Reshaping a nanobody against a B12-binding domain

The surface this nanobody covers is a patchwork of loops and neighbouring helices, with polar side chains set among greasy ones. It belongs to a B12-binding domain-containing protein from Thermoplasmata. Every structure here, and every gain, loss or tie, comes from calculation rather than experiment.

Target sequence: MSDPRLDALMSEFESGRVPLLQFIRSAKDILDSMDEGLEIIGKAYVGSFGNHTEGRDLMSCLLRISGFETVVADRHVSVETMIKSCAEDPTIDVLCLSVQTTYDCPSLYDLEELLEEAGIRDRLIVNVGGAAINEFLAEKMGSDVFSRSAVESTRLIKEKVLERKGL

Starting nanobody: QVQLVQSGGGLVQAGGSLRLSCAASVRTFSDLILGWYRQAPGKQRELVADISVDGSTSYADSGKGRFTISRDNAKNTVYLQMNRLKPEDTAVYYCHAMDPWFGGLEAWGQGTQVTVSS

In silico complex, binder last:
């Protein structure tokens, strides 16, 4: 199912006609105002590192528009705590992490190992993105997708979730 | 692509002040996350201060209470006001910009030397 307001907003955002903070606010307002909501295809845990939450909030909005229920980590939550939260909720299909500065990258060098040690790596579609992440780092950290576009990353995440679920 | 041009460094006696400026060549300056980093000889580059798209600021402990980051979106410029400078503040200072909409779009200024004499 789609919502004409979200379709229009996405079109304006992709064309560059809506600034980032306005897109986030407008998307949240539309999503929060929907009586029955969008059809839910999965659940995503969305987090960020460092002092900047813009990437976390953008990805949360894009995932919600794409049919995901989201759990959004508070600022400064550790990777270990995020992994624990994903382990405690087996309905989580996606771990989506945003890193905006290269100085926050060391928190994630061991991400895939930590997910394996927690026994949840195989359950999750992992996305590590943000301004500090290139294709090499994404692969090193165990990301299942890579794109320099948040919109494209969300599309790839959705595709992998649908494939896994036979939809 | 974002290009960043810095100014405002130099030599100052301990206790003095300097203001660093960094001008961006970009249409979407208001959507950028901006920061200042520094690198002393033989050390890793470290965060000094940053300012989010919404104007929220954060400071490393080494400059907290002495340094102030600010932005002027009308002039596409980010500033670092450094007061009560100490010899340990001696470093090359770099401005930093990133666009949270386009992953991997990160830019650094050319660097400016700040030297604090005792």
């Amino acid at each position: 199912m789609s919502d004409p307001r979200l379709d229009a907003l996405m079109s304006e955002f992709e064309s560059g006609r809506v600034p980032l903070l306005q897109f986030i606010r407008s998307a949240k307002d539309i999503l929060d105002s929907m009586d029955e909501g969008l059809e839910i295809i999965g659940k995503a845990y969305v987090g960020s590192f460092g002092n900047h939450t813009e990437g976390r909030d953008l990805m949360s909005c894009l995932l919600r528009i794409s049919g995901f229920e989201t759990v959004v980590a508070d600022r400064h939550v550790s990777v270990e705590t995020m992994i624990k939260s994903c382990a405690e909720d087996p309905t989580i299909d996606v771990l989506c992490l945003s890193v905006q500065t290269t100085y926050d990258c060391p928190s994630l060098y061991d991400l895939e190992e930590l997910l394996e040690e927690a026994g949840i790596r195989d359950r999750l579609i992992v996305n590590v993105g943000g301004a500090a992440i290139n294709e090499f780092l994404a692969e090193k950290m165990g990301s299942d997708v890579f794109s320099r576009s948040a919109v494209e990353s969300t599309r790839l995440i959705k595709e992998k979730v649908l494939e896994r679920k036979g939809l | 692509q974002v290009q960043l041009v810095q100014s405002g460094g130099g030599l100052v006696q301990a206790g003095g002040s300097l203001r660093l400026s960094c001008a961006a060549s970009v249409r979407t300056f208001s959507d950028l996350i901006l920061g200042w980093y520094r690198q002393a000889p033989g050390k890793q580059r470290e965060l000094v201060a940053d300012i989010s798209v919404d104007g929220s600021t954060s400071y490393a402990d080494s400059g907290k209470g002495r340094f102030t980051i600010s932005r002027d979106n009308a002039k596409n410029t980010v500033y670092l006001q450094m007061n009560r400078l100490k010899p340990e503040d001696t470093a090359v200072y770099y401005c930093h910009a990133m666009d949270p909409w386009f992953g991997g779009l990160e830019a650094w200024g050319q660097g400016t030397q700040v030297t604090v004499s005792s």

Residues are numbered sequentially along each chain, without an antibody numbering scheme. The binder's CDR1 loop rests on target Leu20, His52 and Glu54, while CDR2 hydrogen-bonds to Asn51, His52 and Glu54. CDR3 reaches across to target Gln100, Gly130, Ala131 and Arg148, and the framework meets target Tyr103.

Replacements are always in the binder. Each mutant is made from and compared with the working design, the best so far, which at first is the starting nanobody.

1. What does D31I+S58A+G104N do across the three CDRs? Asp31 lies against target Leu20, Ser58 hydrogen-bonds to Asn51, and the Gly104 backbone pairs with Gly130 and Ala131. Result: the mutant is predicted to bind worse, and the model cannot place it reliably. Alanine has no hydroxyl to offer Asn51, which may contribute, but the three effects cannot be separated.

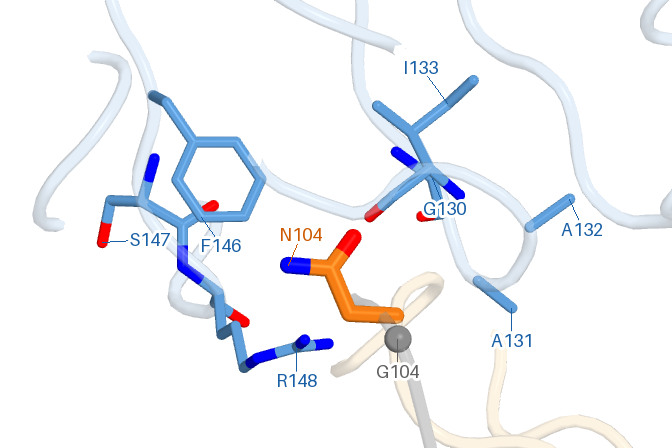
G104N laid onto the earlier design's pose near target Gly130, Ala131 and Arg148, with the old side chain gray, the new one orange and target residues blue. Here and below, any dashes link polar atoms that lie close in one sampled model; a bond that most other predictions lack is treated as absent in the text.

2. How does S52D+M98L+P100R fare? Ser52 hydrogen-bonds to target His52. In CDR3, Met98 contacts target His52, Gln100, Thr101 and Ala131, and Pro100 sits against Leu20 and Glu54. Result: predicted affinity is lower, with no dependable binding position. Aspartate might be repelled by nearby Glu54, and giving up proline could loosen the loop.

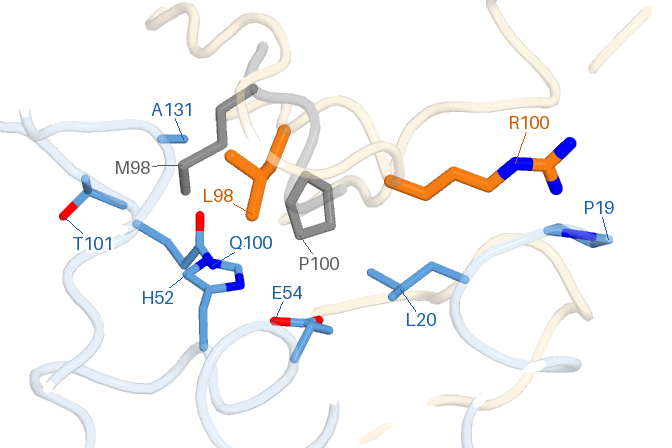
M98L and P100R, with target Leu20, His52, Glu54 and Gln100.

3. What happens with I33R alone? Ile33, in CDR1, nestles against target His52 and Glu54. Result: the calculation disfavors it, and the pose becomes uncertain. Arginine could in principle pair with the glutamate, but this spot seems better suited to a compact hydrophobic side chain than to a long, charged one.

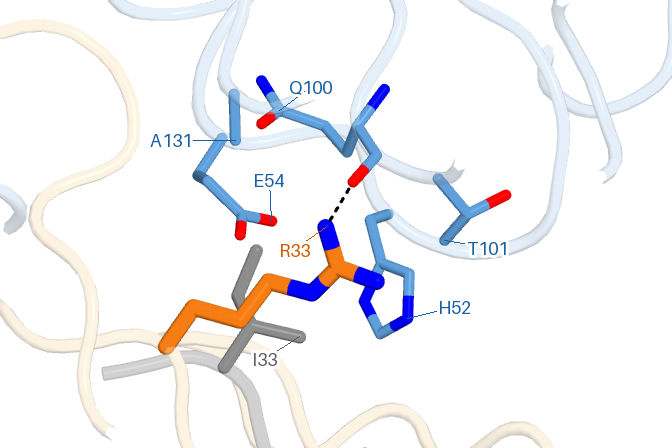
I33R beside target His52, Glu54 and Gln100.

4. What about D50N+S58A in CDR2? Asp50 contacts and hydrogen-bonds to target His52, and Ser58 does the same with Asn51. Result: this is expected to be a weaker binder, and no clear arrangement emerges. Removing a charge and a hydroxyl together may undermine the polar hold on this target loop, though either could be responsible.

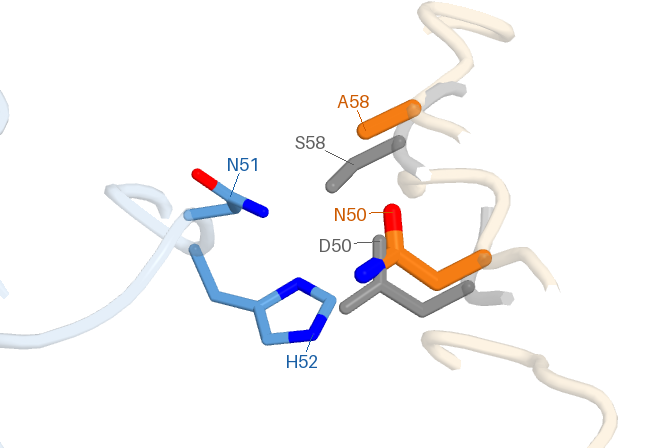
D50N and S58A next to target Asn51 and His52.

5. Where does I51S+S52R+L105D lead? Ile51 only grazes target His52, Ser52 hydrogen-bonds to it, and Leu105 in CDR3 brushes Ala131. Result: the mutant scores below the working design and lacks a trustworthy pose. Arginine may be too large for the serine's place, and losing two hydrophobic side chains could unsettle the binder's own loops.

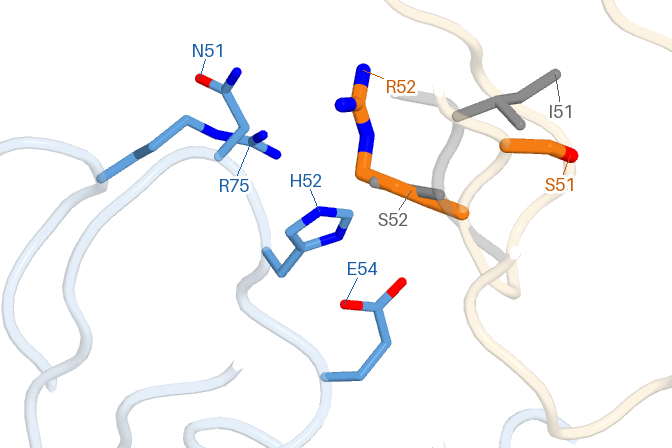
S52R and I51S, with target Asn51, His52, Glu54 and Arg75.

6. What does added bulk do in D31W+P100W+G104L? Asp31 and Pro100 both touch target Leu20, Pro100 also meets Glu54, and Gly104 makes backbone bonds to Gly130 and Ala131. Result: binding is predicted to be worse, and the placement is unreliable. Two tryptophans converging on the same leucine could crowd each other, although no single replacement can be blamed.

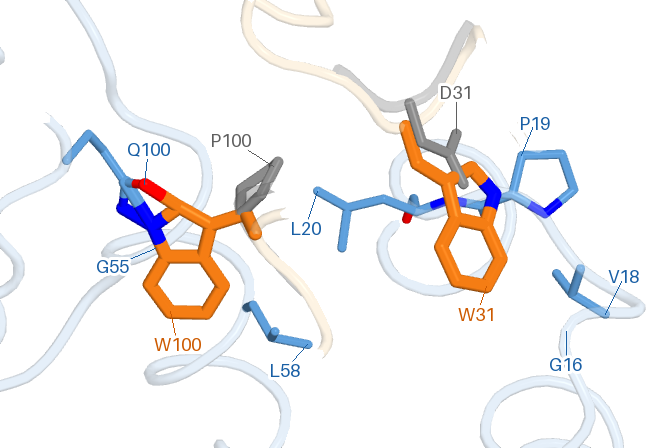
P100W and D31W around target Pro19, Leu20 and Gly55.

7. How does the polar set D50N+S58N+G104S compare? Asp50 bonds to target His52, Ser58 to Asn51, and the Gly104 backbone to Gly130 and Ala131. Result: predicted affinity falls, with no convincing pose. Both mutants carrying D50N lose ground, hinting that His52 prefers a carboxylate partner, but that replacement is never tested alone.

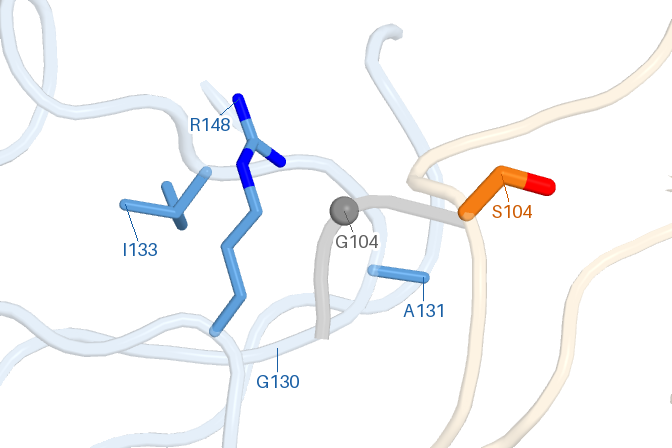
G104S laid onto the earlier design's pose, near target Gly130, Ala131 and Arg148.

8. What comes of the two charges in I33R+F102E? Ile33 contacts target His52 and Glu54, while Phe102 in CDR3 skims Arg148. Result: the pair is disfavored by the calculation, which finds no settled complex. Since I33R is unfavorable by itself, this says little about glutamate near Arg148.

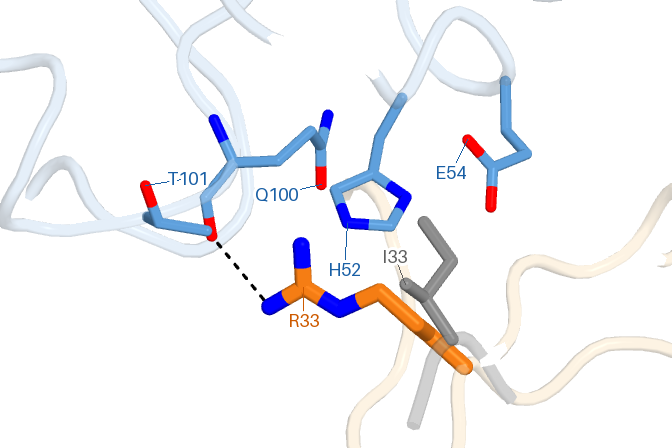
I33R, with target His52, Glu54, Gln100 and Thr101.

9. What if one isoleucine shrinks and another grows, in I33V+I51Y? Ile33 leans on target His52 and Glu54, and Ile51 makes only glancing contact with His52. Result: a weaker binder is expected, and its position is uncertain. Valine may leave a gap, or tyrosine may distort CDR2, since position 51 usually faces into a nanobody's core.

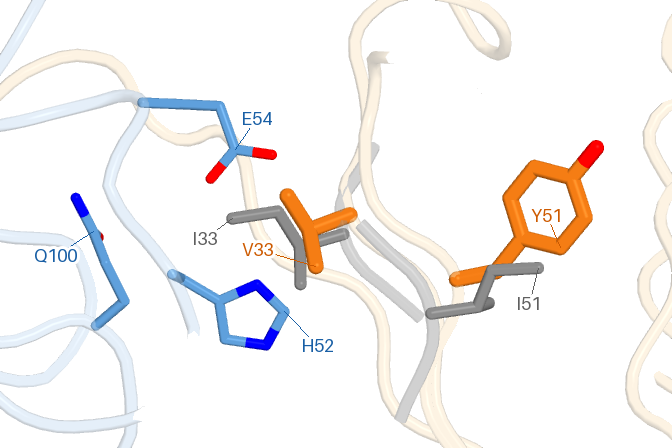
I33V and I51Y near target His52, Glu54 and Gln100.

10. What is the effect of S52E? The binder's Ser52 hydrogen-bonds to target His52, close to Glu54. Result: the mutant is predicted to bind worse, again without a reliable pose. Aspartate and arginine also appear here in disfavored mutants, so the position plausibly suits a small, neutral hydrogen-bonding group.

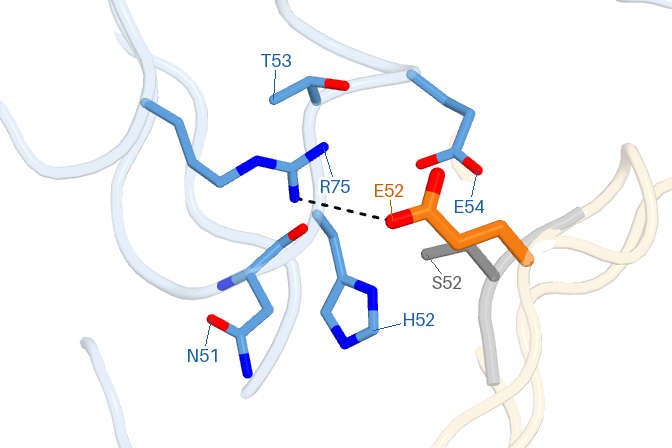
S52E among target Asn51, His52, Glu54 and Arg75.

11. What does D99L change in CDR3? Asp99 makes only slight contact with target Ala131. Result: predicted affinity is higher, and this becomes the working design. Leu99 itself just brushes target Gln100 and Ala131, but the binder's Trp101 leaves Phe13 and gains Gly55, Met59 and Cys96. Gly104 loses its backbone bond to Ala131. The benefit looks indirect: removing the charge may let the loop seat its tryptophan more deeply.

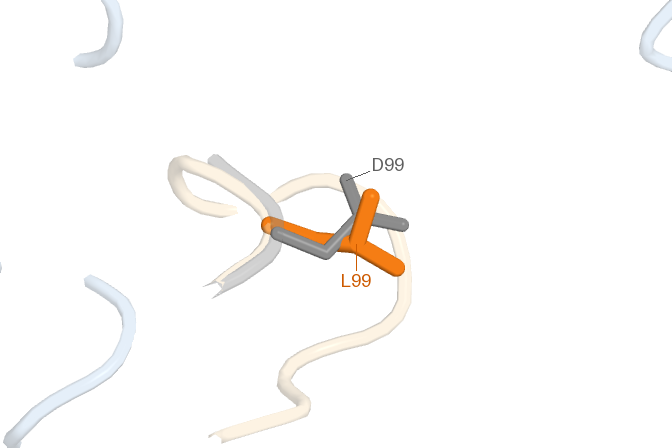
D99L, with no target residue close enough to be drawn.

12. How does R27K+S52L+W101F perform? Arg27 in CDR1 has no consistent target contact, and Ser52 now hydrogen-bonds to His52 and Glu54. Trp101 fills a pocket lined by target Gly55, Met59, Cys96, Leu97, Ser98, Asn127, Gly129, Gly130 and Ala150. Result: the mutant scores far below the working design and cannot be placed with confidence. Phenylalanine probably underfills the pocket, and leucine cannot make the serine's side-chain bonds. Their shares of the loss are unknown.

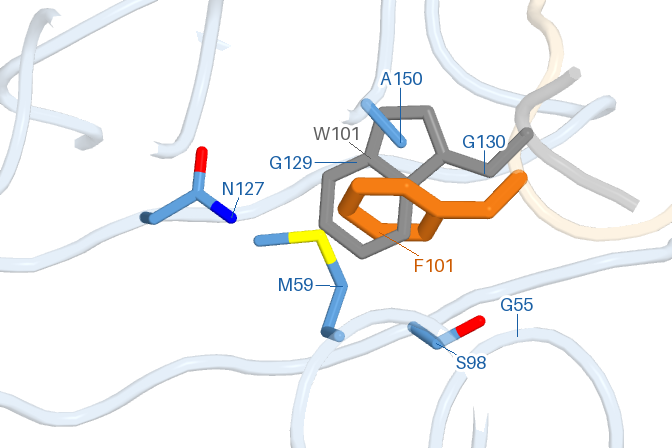
W101F, with target Met59, Ser98, Asn127, Gly129 and Ala150.

13. What follows from S58N+M98S? Ser58 by now only grazes target Asn51, while Met98 lies against target His52, Gln100, Thr101 and Ala131. Result: the calculation favors the pair, and both are carried forward. Asn58 makes fuller contact with Asn51, and the new Ser98 and the Leu99 backbone hydrogen-bond to target Gln100. Trp101 gives up a backbone bond to Ala150, and Phe102 loses contact with Phe13. A small polar residue may let CDR3 approach the glutamine, though the longer reach of Asn58 could matter too.

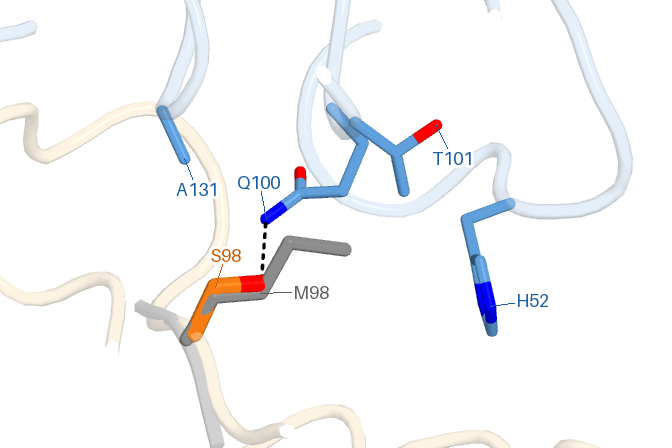
M98S beside target His52, Gln100, Thr101 and Ala131.

14. What does E106Q do at the edge of the interface? Glu106, in CDR3, lightly touches target Thr102. Result: the mutant is expected to be a stronger binder and takes over as the working design. Gln106 merely brushes target Ala131, so the contacts do not explain the gain. Shedding a negative charge, as in D99L, is one possible reason.

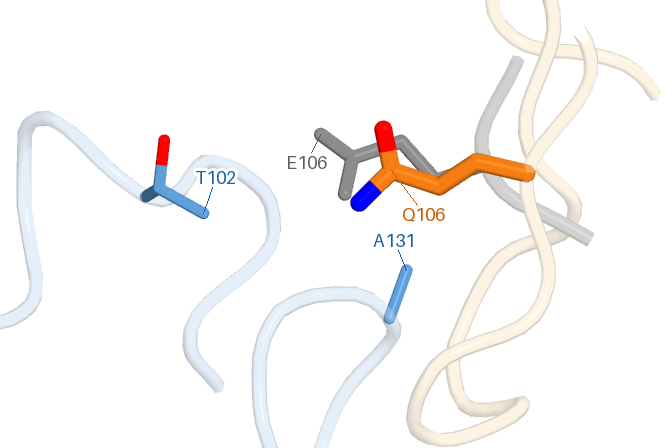
E106Q near target Thr102 and Ala131.

15. How does S98D compare? The binder's Ser98 hydrogen-bonds to target Gln100. Result: predicted affinity is much lower, so serine stays. Asp98 still bonds to the glutamine, and the contacts alone do not account for the drop. A likely cost is stripping water from a carboxylate that has only a neutral partner, a penalty neither serine nor methionine would pay.

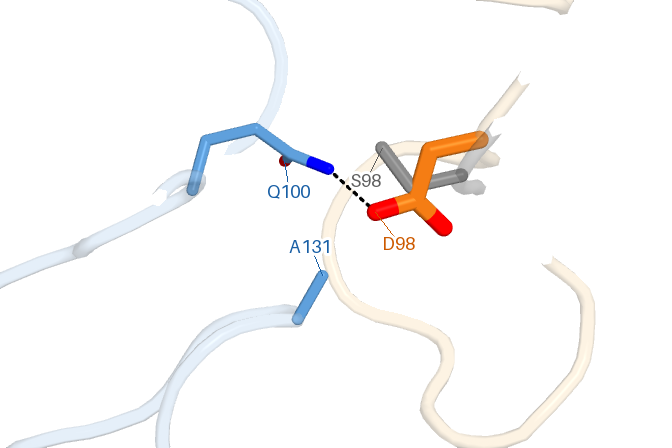
S98D with target Gln100 and Ala131.

16. What happens when CDR3 takes L99V+F102N+G104I? Leu99 bonds through its backbone to target Gln100, Phe102 rests on Arg148, and Gly104 is now only in faint contact with Ala131. Result: the mutant is predicted to bind better, and all three replacements join the working design. Val99 keeps the backbone bond, and Asn102 and Ile104 both lie against Arg148. Trp101 loses Gly55 but gains Ser149, Ser153 and a hydrogen bond to the Ser147 backbone. The loop seems to fit more closely, though this mutant cannot apportion the credit.

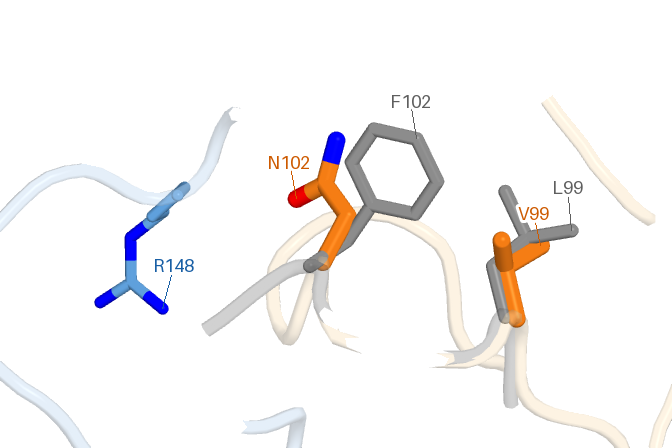
F102N and L99V, with target Arg148.

17. What does the reversion I104G show? Ile104 lies against target Arg148. Result: it scores below the working design, so isoleucine is retained. Glycine hardly reaches the arginine, suggesting that isoleucine helps by covering it or by stiffening the loop. Asparagine, leucine and serine appeared here in disfavored mutants, but with other replacements and in an earlier CDR3, so they do not show that glycine is needed.

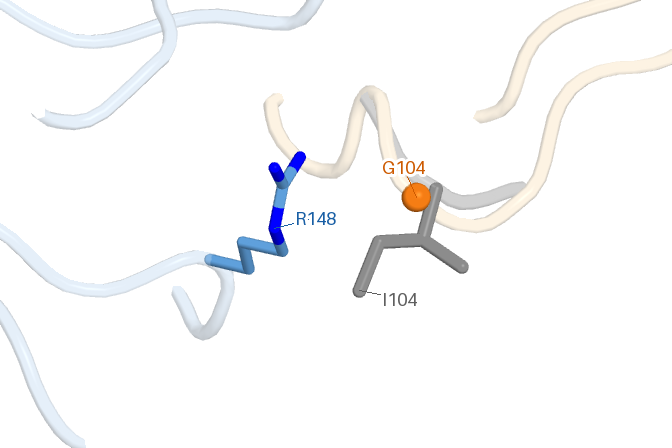
I104G next to target Arg148.

The best design overall is mutant 16, which differs from the start by S58N+M98S+D99V+F102N+G104I+E106Q. It is predicted to bind far better than the starting nanobody, and its modelled interface is confident.

Final nanobody: QVQLVQSGGGLVQAGGSLRLSCAASVRTFSDLILGWYRQAPGKQRELVADISVDGSTNYADSGKGRFTISRDNAKNTVYLQMNRLKPEDTAVYYCHASVPWNGILQAWGQGTQVTVSS

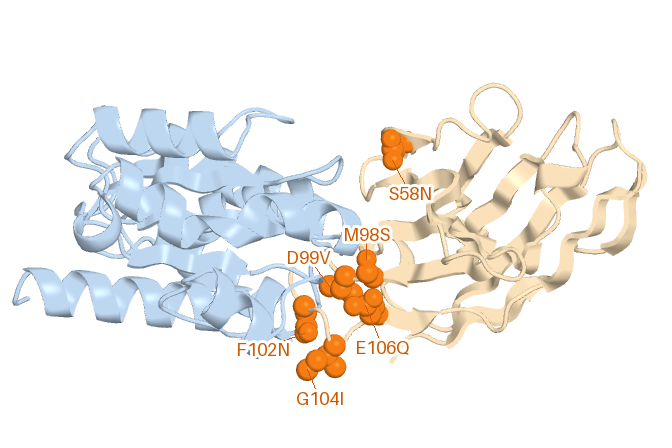
The whole final complex, with the target pale blue, the binder pale orange and side chains that differ from the start as orange spheres.

For this target, the predictions favor a large aromatic anchor in CDR3. The binder's Trp101 sits among target Met59, Ser98, Asn127, Gly129, Gly130 and Arg148 to Ala150, and hydrogen-bonds to Gln100, Ala131, Ser147 and Ser153. Around it, they favor a small neutral residue at binder position 98 to bond with target Gln100, a hydrophobic one at 99, and isoleucine at 104 against Arg148. Asn102 is accommodated beside that arginine, and glutamine is preferred to glutamate at 106.

The target's Asn51, His52 and Glu54 are best served, in these models, by the binder's polar Asp50, Ser52 and Asn58, with hydrophobic Ile33 and Val53 alongside. Binder Asp31 and Pro100 cover target Leu20, while framework Tyr37, Arg45 and Leu47 meet target Tyr103, although none of these five is tested alone.

The calculations argue against acidic side chains at binder positions 52, 98, 99 and 106, and against arginine at 33. Less directly, they discourage bulk at 52, paired tryptophans at 31 and 100, and a smaller ring in place of Trp101.